The target is an Ada DNA repair metal-binding domain-containing protein from Thermodesulfobacteriota.

Target sequence: MQPRRNYPTRYLGDANPNRKRHVHDLANEKPSCAIHAIEWAHNAVTFGTKEEAYAAGYTPCVFCMPYERGAD

Starting minibinder sequence: SNYFNASIVIAILERSKDLGIASTPEGLAEIIVDVAGPGVSLKNIIKNAKKAAKRVKSKDDRKMLNATVKELEKLAAQ

All structures and binding outcomes described here are computed predictions, not measurements.

## Variant 1: R15H

Binder R15, in helix 1, hydrogen-bonds to target H22 and lies against H22, V62 and F63. What does R15H do?

Result: The variant is predicted to bind much more weakly than the starting sequence, which remains the parent. Histidine touches the same residues but loses the hydrogen bond, perhaps for lack of reach. Binder I21 also leaves target S32.

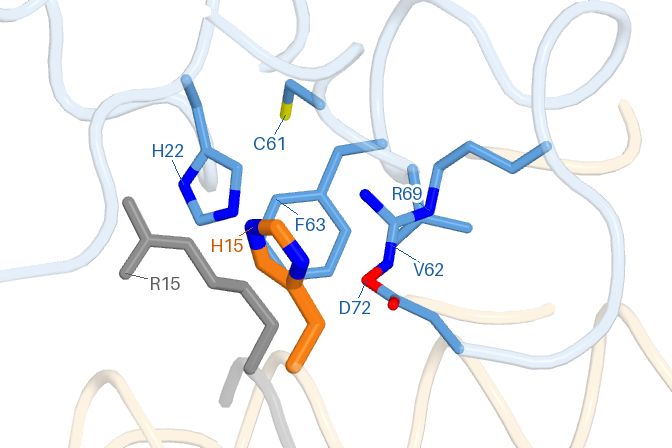
R15H near target H22, V62 and F63, with the old side chain gray, the new one orange and target residues blue. These views use one predicted model apiece and draw its polar contacts as dashes; the description keeps to bonds found in a majority of the models.

## Variant 2: L19K and A49V

Binder L19, in helix 1, rests on target F63, while A49, in helix 3, has no lasting target contact. How do L19K and A49V fare together?

Result: Much tighter binding is predicted, and this becomes the parent sequence. K19 still meets F63, V49 stays off the interface, and binder R15 now touches target D72 and hydrogen-bonds to its backbone. Lysine may suit a partly exposed site, though the pair does not separate the edits' effects.

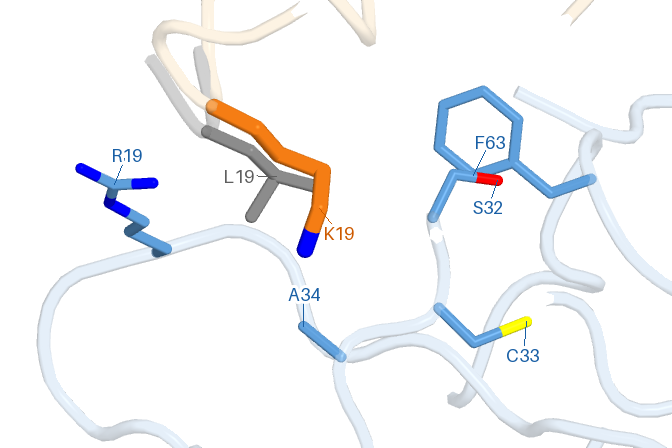
L19K beside target R19, S32 and F63.

## Variant 3: R15E

Binder R15 now links target H22 and D72 while lying against V62 and F63. What if R15E reverses its charge?

Result: The edit is expected to hurt greatly. Glutamate hydrogen-bonds to target H22 and the V62 backbone and forms a salt bridge with R69, but loses D72. Binder D34 leaves target K30, and binder K19 sits near the like-charged target R19. The new bonds apparently cannot offset these costs.

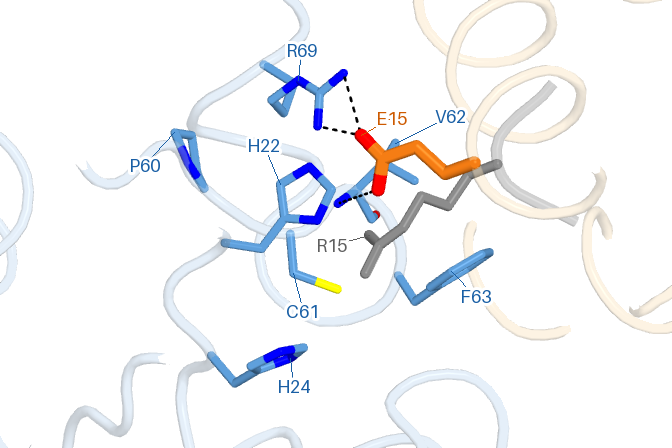
R15E among target H22, V62, F63 and R69.

## Variant 4: V35W

Binder V35, in helix 2, sits against target F63 and P66. What follows from V35W?

Result: Predicted binding is far weaker, and the binder cannot be placed reliably on the target. Tryptophan may be too large for the space that valine fills.

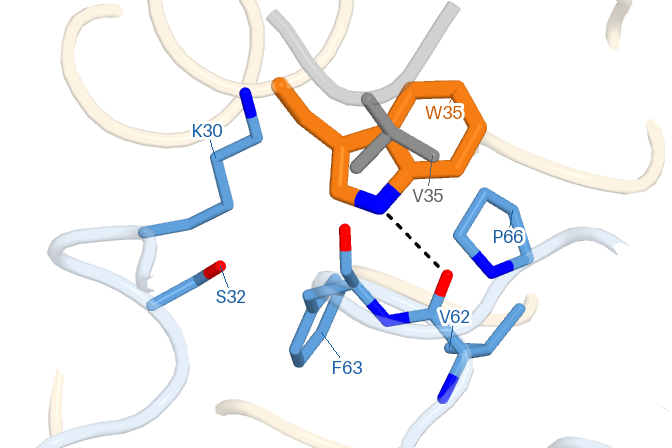
V35W with target F63 and P66.

## Variant 5: I8M and I12V

In binder helix 1, I8 touches target V62 and P66, and I12 touches V62. What is the effect of I8M with I12V?

Result: Predicted binding is essentially unchanged, and the parent sequence stays. M8 moves to target Y67, while V12 keeps V62. The backbone of binder A36 gains a hydrogen bond to Y67, but binder Y3 loses its packing and D18 its backbone bond to target R19. Gains and losses may cancel.

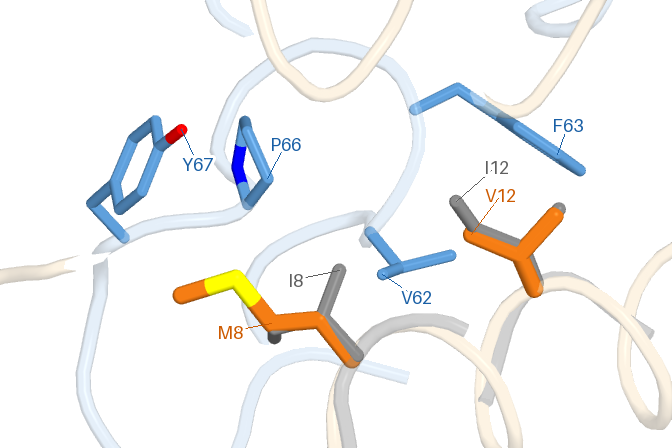
I8M and I12V near target V62, P66 and Y67.

## Variant 6: R15Q and D34N

Binder R15 bonds to target H22 and D72, and binder D34, in helix 2, leans on target K30. What happens when R15Q and D34N remove both charges?

Result: The pair is expected to hurt. Q15 touches target H22, C61, V62 and F63, but trades arginine's hydrogen bonds for bonding to the V62 backbone. N34 only grazes K30, and binder D18 loses its salt bridge to target R19. Either edit could be responsible.

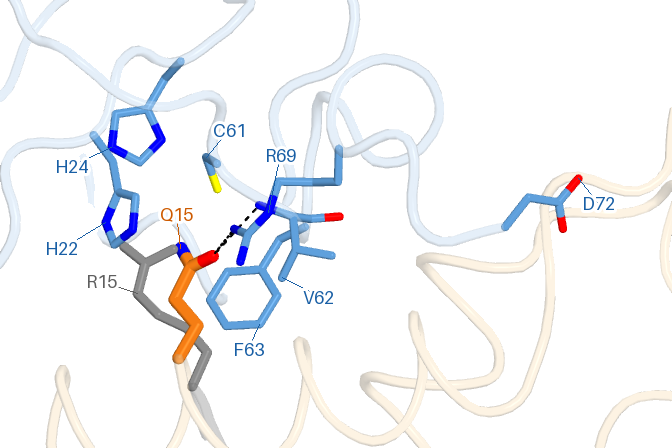
R15Q among target H22, C61, V62 and F63.

## Variant 7: R15E and E73K

Binder E73, in helix 4, makes no persistent target contact, whereas R15 reaches target H22 and D72. How does R15E fare alongside E73K?

Result: This variant is predicted to bind much more weakly. E15 pairs with target R69 but lacks arginine's hydrogen bonds, and K73 stays off the interface. A positive charge added elsewhere seems no substitute for R15.

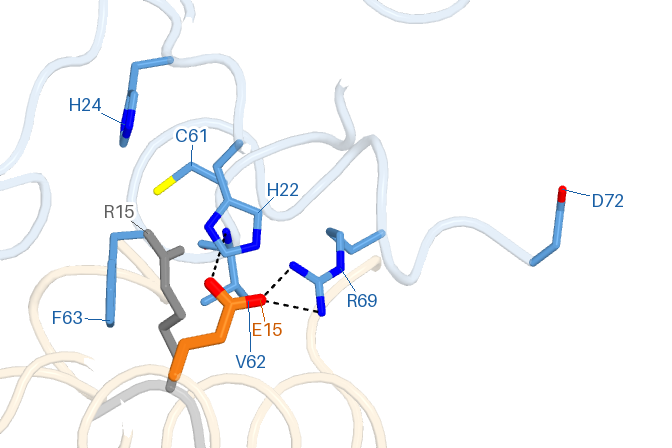
R15E with target H22, R69 and D72.

## Variant 8: I31L

Binder I31, in helix 2, contacts target F63. What comes of moving the side chain's branch point with I31L?

Result: The variant is predicted to bind more tightly and becomes the parent sequence, keeping L19K and A49V. L31 still meets F63. Binder I8 exchanges target V62 for Y67, the backbone of binder A36 hydrogen-bonds to Y67, and binder Y3 lets go of P66 and Y67. Leucine's shape may let the helices settle more favorably.

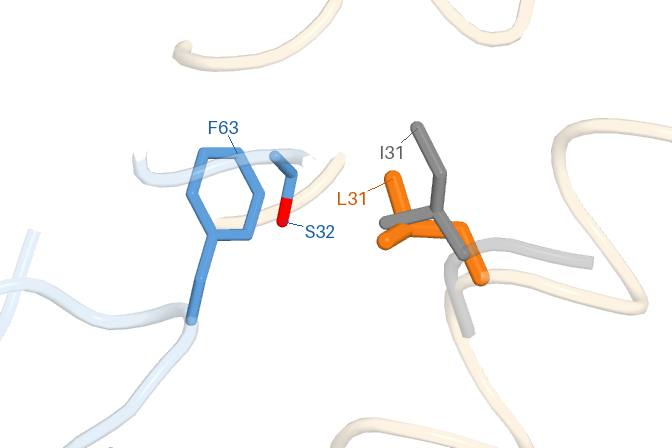
I31L beside target S32 and F63.

## Variant 9: R15E and K19Q

Binder R15 bonds to target H22 and D72, and binder K19 lies on target F63. What do R15E and K19Q do together?

Result: They are expected to hurt badly. E15 loses H22 and D72 and forms a salt bridge with target K20, which also replaces target R19 as the partner of binder D18. Q19 leaves F63 to hydrogen-bond with the target S32 backbone. Losing R15 could explain much of the drop.

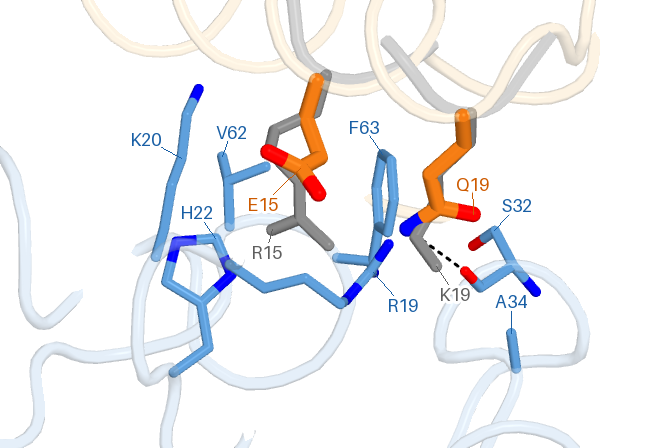
R15E and K19Q near target K20, S32 and F63.

## Variant 10: N2D and A11L

Binder loop residue N2 brushes target Y67, and A11, in helix 1, sits against target V62 and D72. How do N2D and A11L affect binding?

Result: The prediction is for much weaker binding. D2 has no lasting contact, L11 only skims target V62, A71 and D72, and binder I12 loses V62. Leucine may push helix 1 away, although N2D could contribute too.

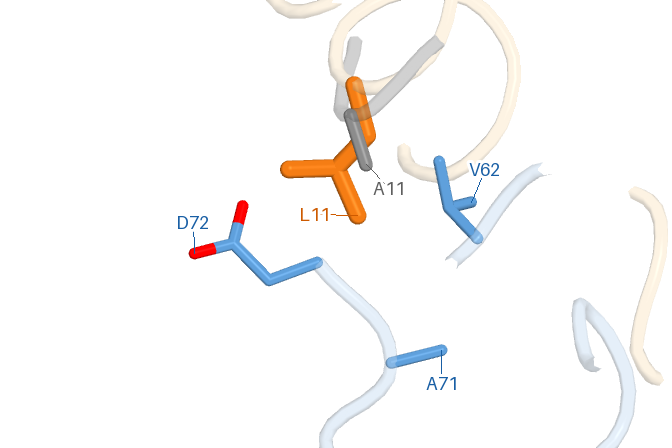
A11L with target V62, A71 and D72.

## Variant 11: A11E and K19I

Binder A11 meets target V62 and D72, while binder K19 meets F63. What about A11E with K19I?

Result: This combination is expected to hurt severely. E11 keeps V62 and forms a salt bridge with target R69, and I19 keeps F63. However, the binder shifts and its R15 loses D72. Glutamate's size or charge may disturb that site, but the lost lysine may also matter.

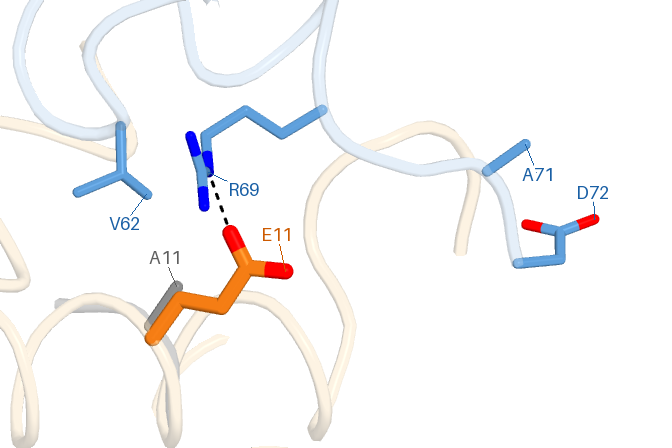
A11E near target V62, R69 and D72.

## Variant 12: K19L

Binder K19 rests against target F63. What happens when K19L alone restores the starting residue?

Result: Binding is predicted to be far weaker, and no dependable bound arrangement emerges. This supports a role for lysine in variant 2's gain. The contacts do not explain why, since leucine also touches F63 in the starting design.

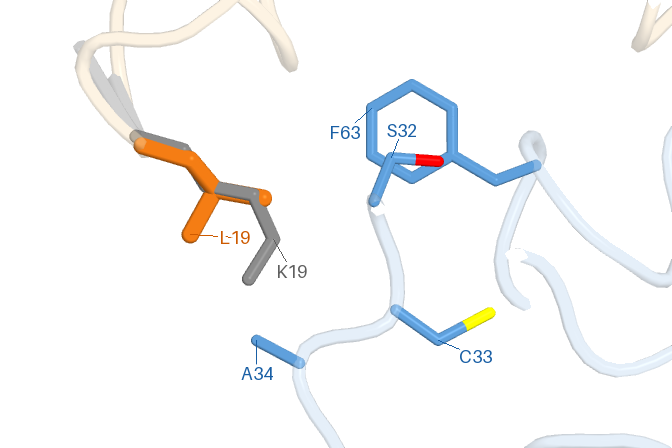
K19L, overlaid on the parent's pose, near target S32 and F63.

## Variant 13: A11R

The methyl group of binder A11 sits by target V62 and D72. How does the long, positive side chain of A11R fare?

Result: The variant is predicted to bind more weakly. R11 hydrogen-bonds to the target A71 backbone but loses alanine's packing and forms no salt bridge with D72. Binder A36 also loses its bond to target Y67. Small size seems to matter more here than complementary charge.

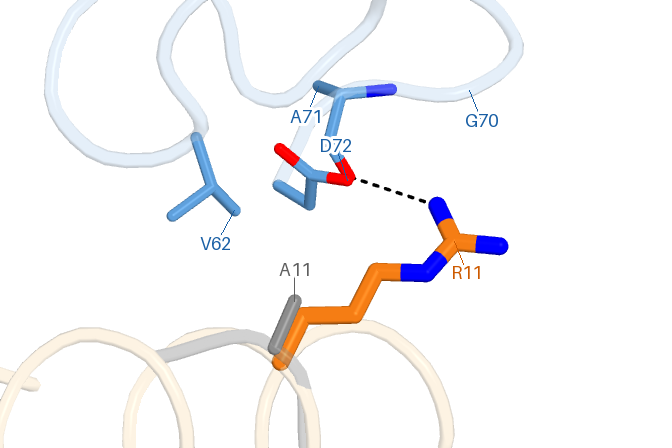
A11R beside target V62, A71 and D72.

## Variant 14: F4W

Binder F4, in a loop, makes only glancing contact with target Y67. What does the larger ring of F4W bring?

Result: The edit is expected to hurt. Tryptophan engages Y67 just as lightly, while the backbone of binder A36 loses its bond to that residue. The extra bulk may unsettle this region without adding packing.

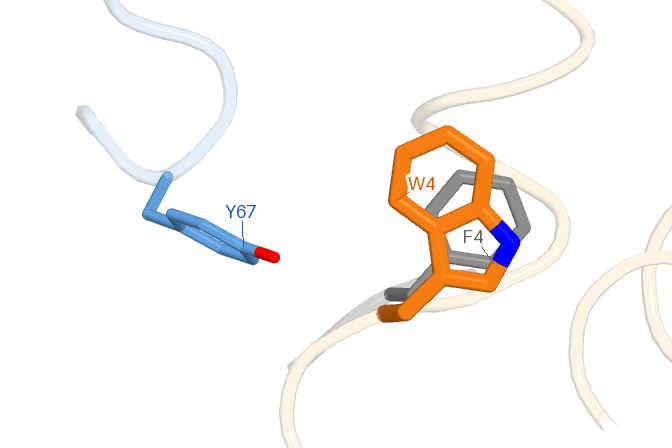
F4W next to target Y67.

## Variant 15: A36W

Binder A36, in helix 2, hydrogen-bonds through its backbone to target Y67. What is the effect of A36W?

Result: Much weaker binding is predicted. W36 both lies against Y67 and hydrogen-bonds to it, while binder A11 loses target D72. These contacts do not readily explain so large a drop.

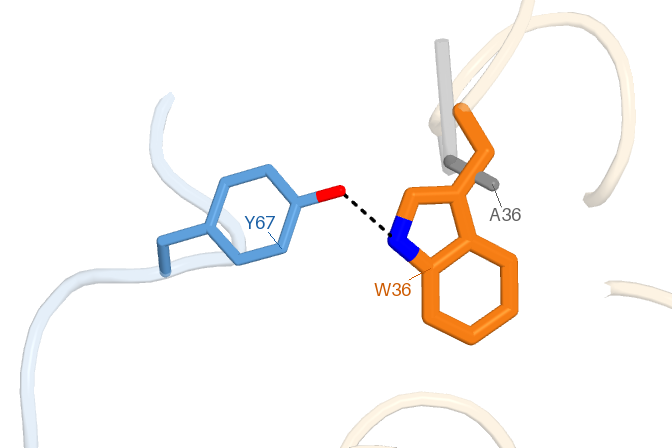
A36W next to target Y67.

## Variant 16: R15Q

Binder R15 spans target H22, V62, F63 and D72. What does R15Q do on its own?

Result: It is expected to hurt greatly. Q15 touches target H22, C61, V62 and F63 and bonds to the V62 backbone, but the bonds to H22 and D72 disappear. The binder shifts, and its I8 leaves target P66 and Y67. Glutamine probably lacks the reach and charge that suit this site.

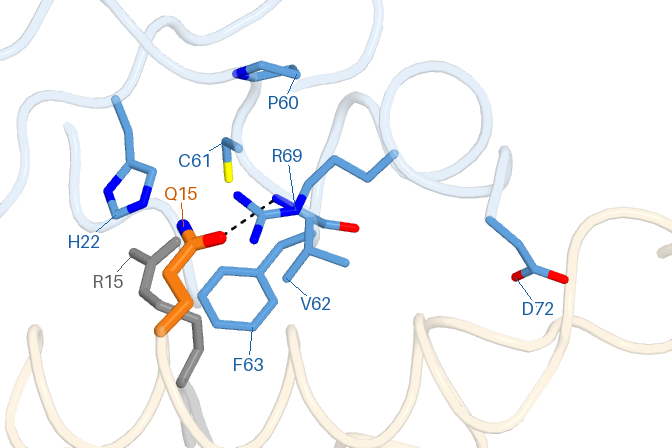
R15Q among target H22, V62, F63 and D72.

## Variant 17: R15Y and D18N

Binder R15 bonds to target H22 and D72, and D18, also in helix 1, forms a salt bridge with target R19. How do R15Y and D18N fare?

Result: The variant is predicted to bind far more weakly, with a placement too uncertain to assign contacts. A rigid ring may substitute poorly for arginine, and neutral asparagine cannot form a salt bridge, but their separate costs are unknown.

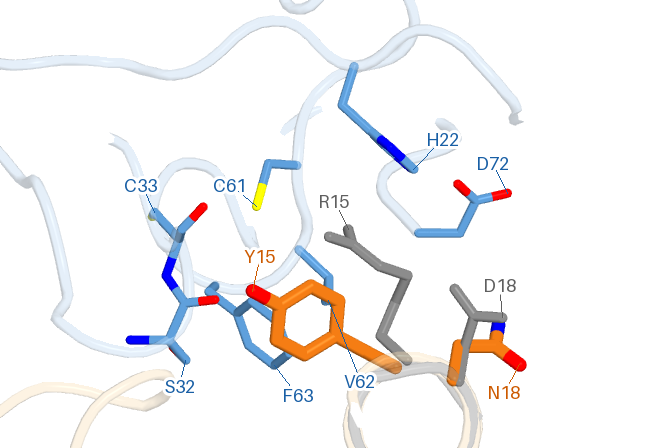
R15Y and D18N, overlaid on the parent's pose, near target H22, F63 and D72.

## Variant 18: N2M

Binder N2 only grazes target Y67. What changes with N2M?

Result: The edit is expected to make little difference and is not kept. Methionine does settle against Y67, but a contact from a potentially flexible chain end may be worth little.

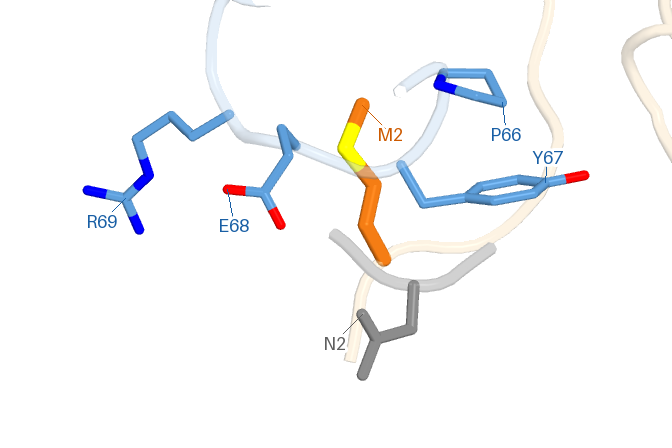
N2M near target P66 and Y67.

## What does this target want from a binder?

The best design is variant 8, which carries L19K, I31L and A49V. It is predicted to bind much more tightly than the starting design, through a confidently modelled interface.

Final sequence: SNYFNASIVIAILERSKDKGIASTPEGLAELIVDVAGPGVSLKNIIKNVKKAAKRVKSKDDRKMLNATVKELEKLAAQ

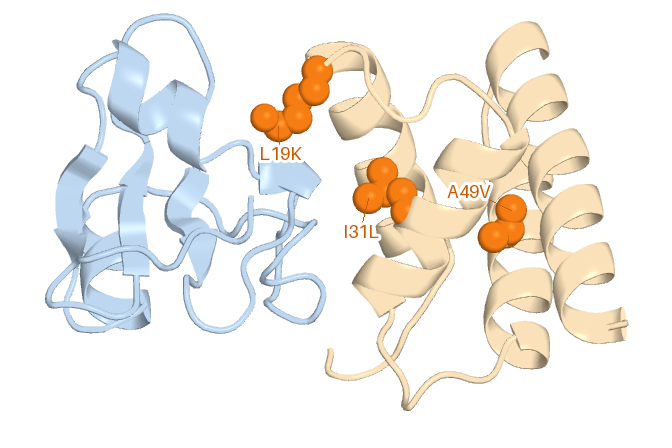
The final complex, with the target pale blue, the binder pale orange and side chains that differ from the start as orange spheres.

The predictions favor a binder whose first two helices cover target V62, F63, P66 and Y67 with modest hydrophobic side chains: I8, I12, L31 and V35. Leucine is preferred to isoleucine at position 31.

The clearest preference is for arginine at binder position 15, where it lies across target V62 and F63 and hydrogen-bonds to H22 and the D72 backbone. Every variant replacing it is predicted to bind more weakly. Lysine is favored at binder position 19, against target F63, and a small alanine at position 11. The best design also keeps binder D18 paired with target R19, though no variant isolates its value.

The predictions argue against larger residues at binder position 11 and tryptophan at positions 4, 35 and 36, while tolerating N2M and the pair I8M and I12V. A new salt bridge or hydrogen bond is not expected to help when it comes at the cost of the fit around binder A11 and R15.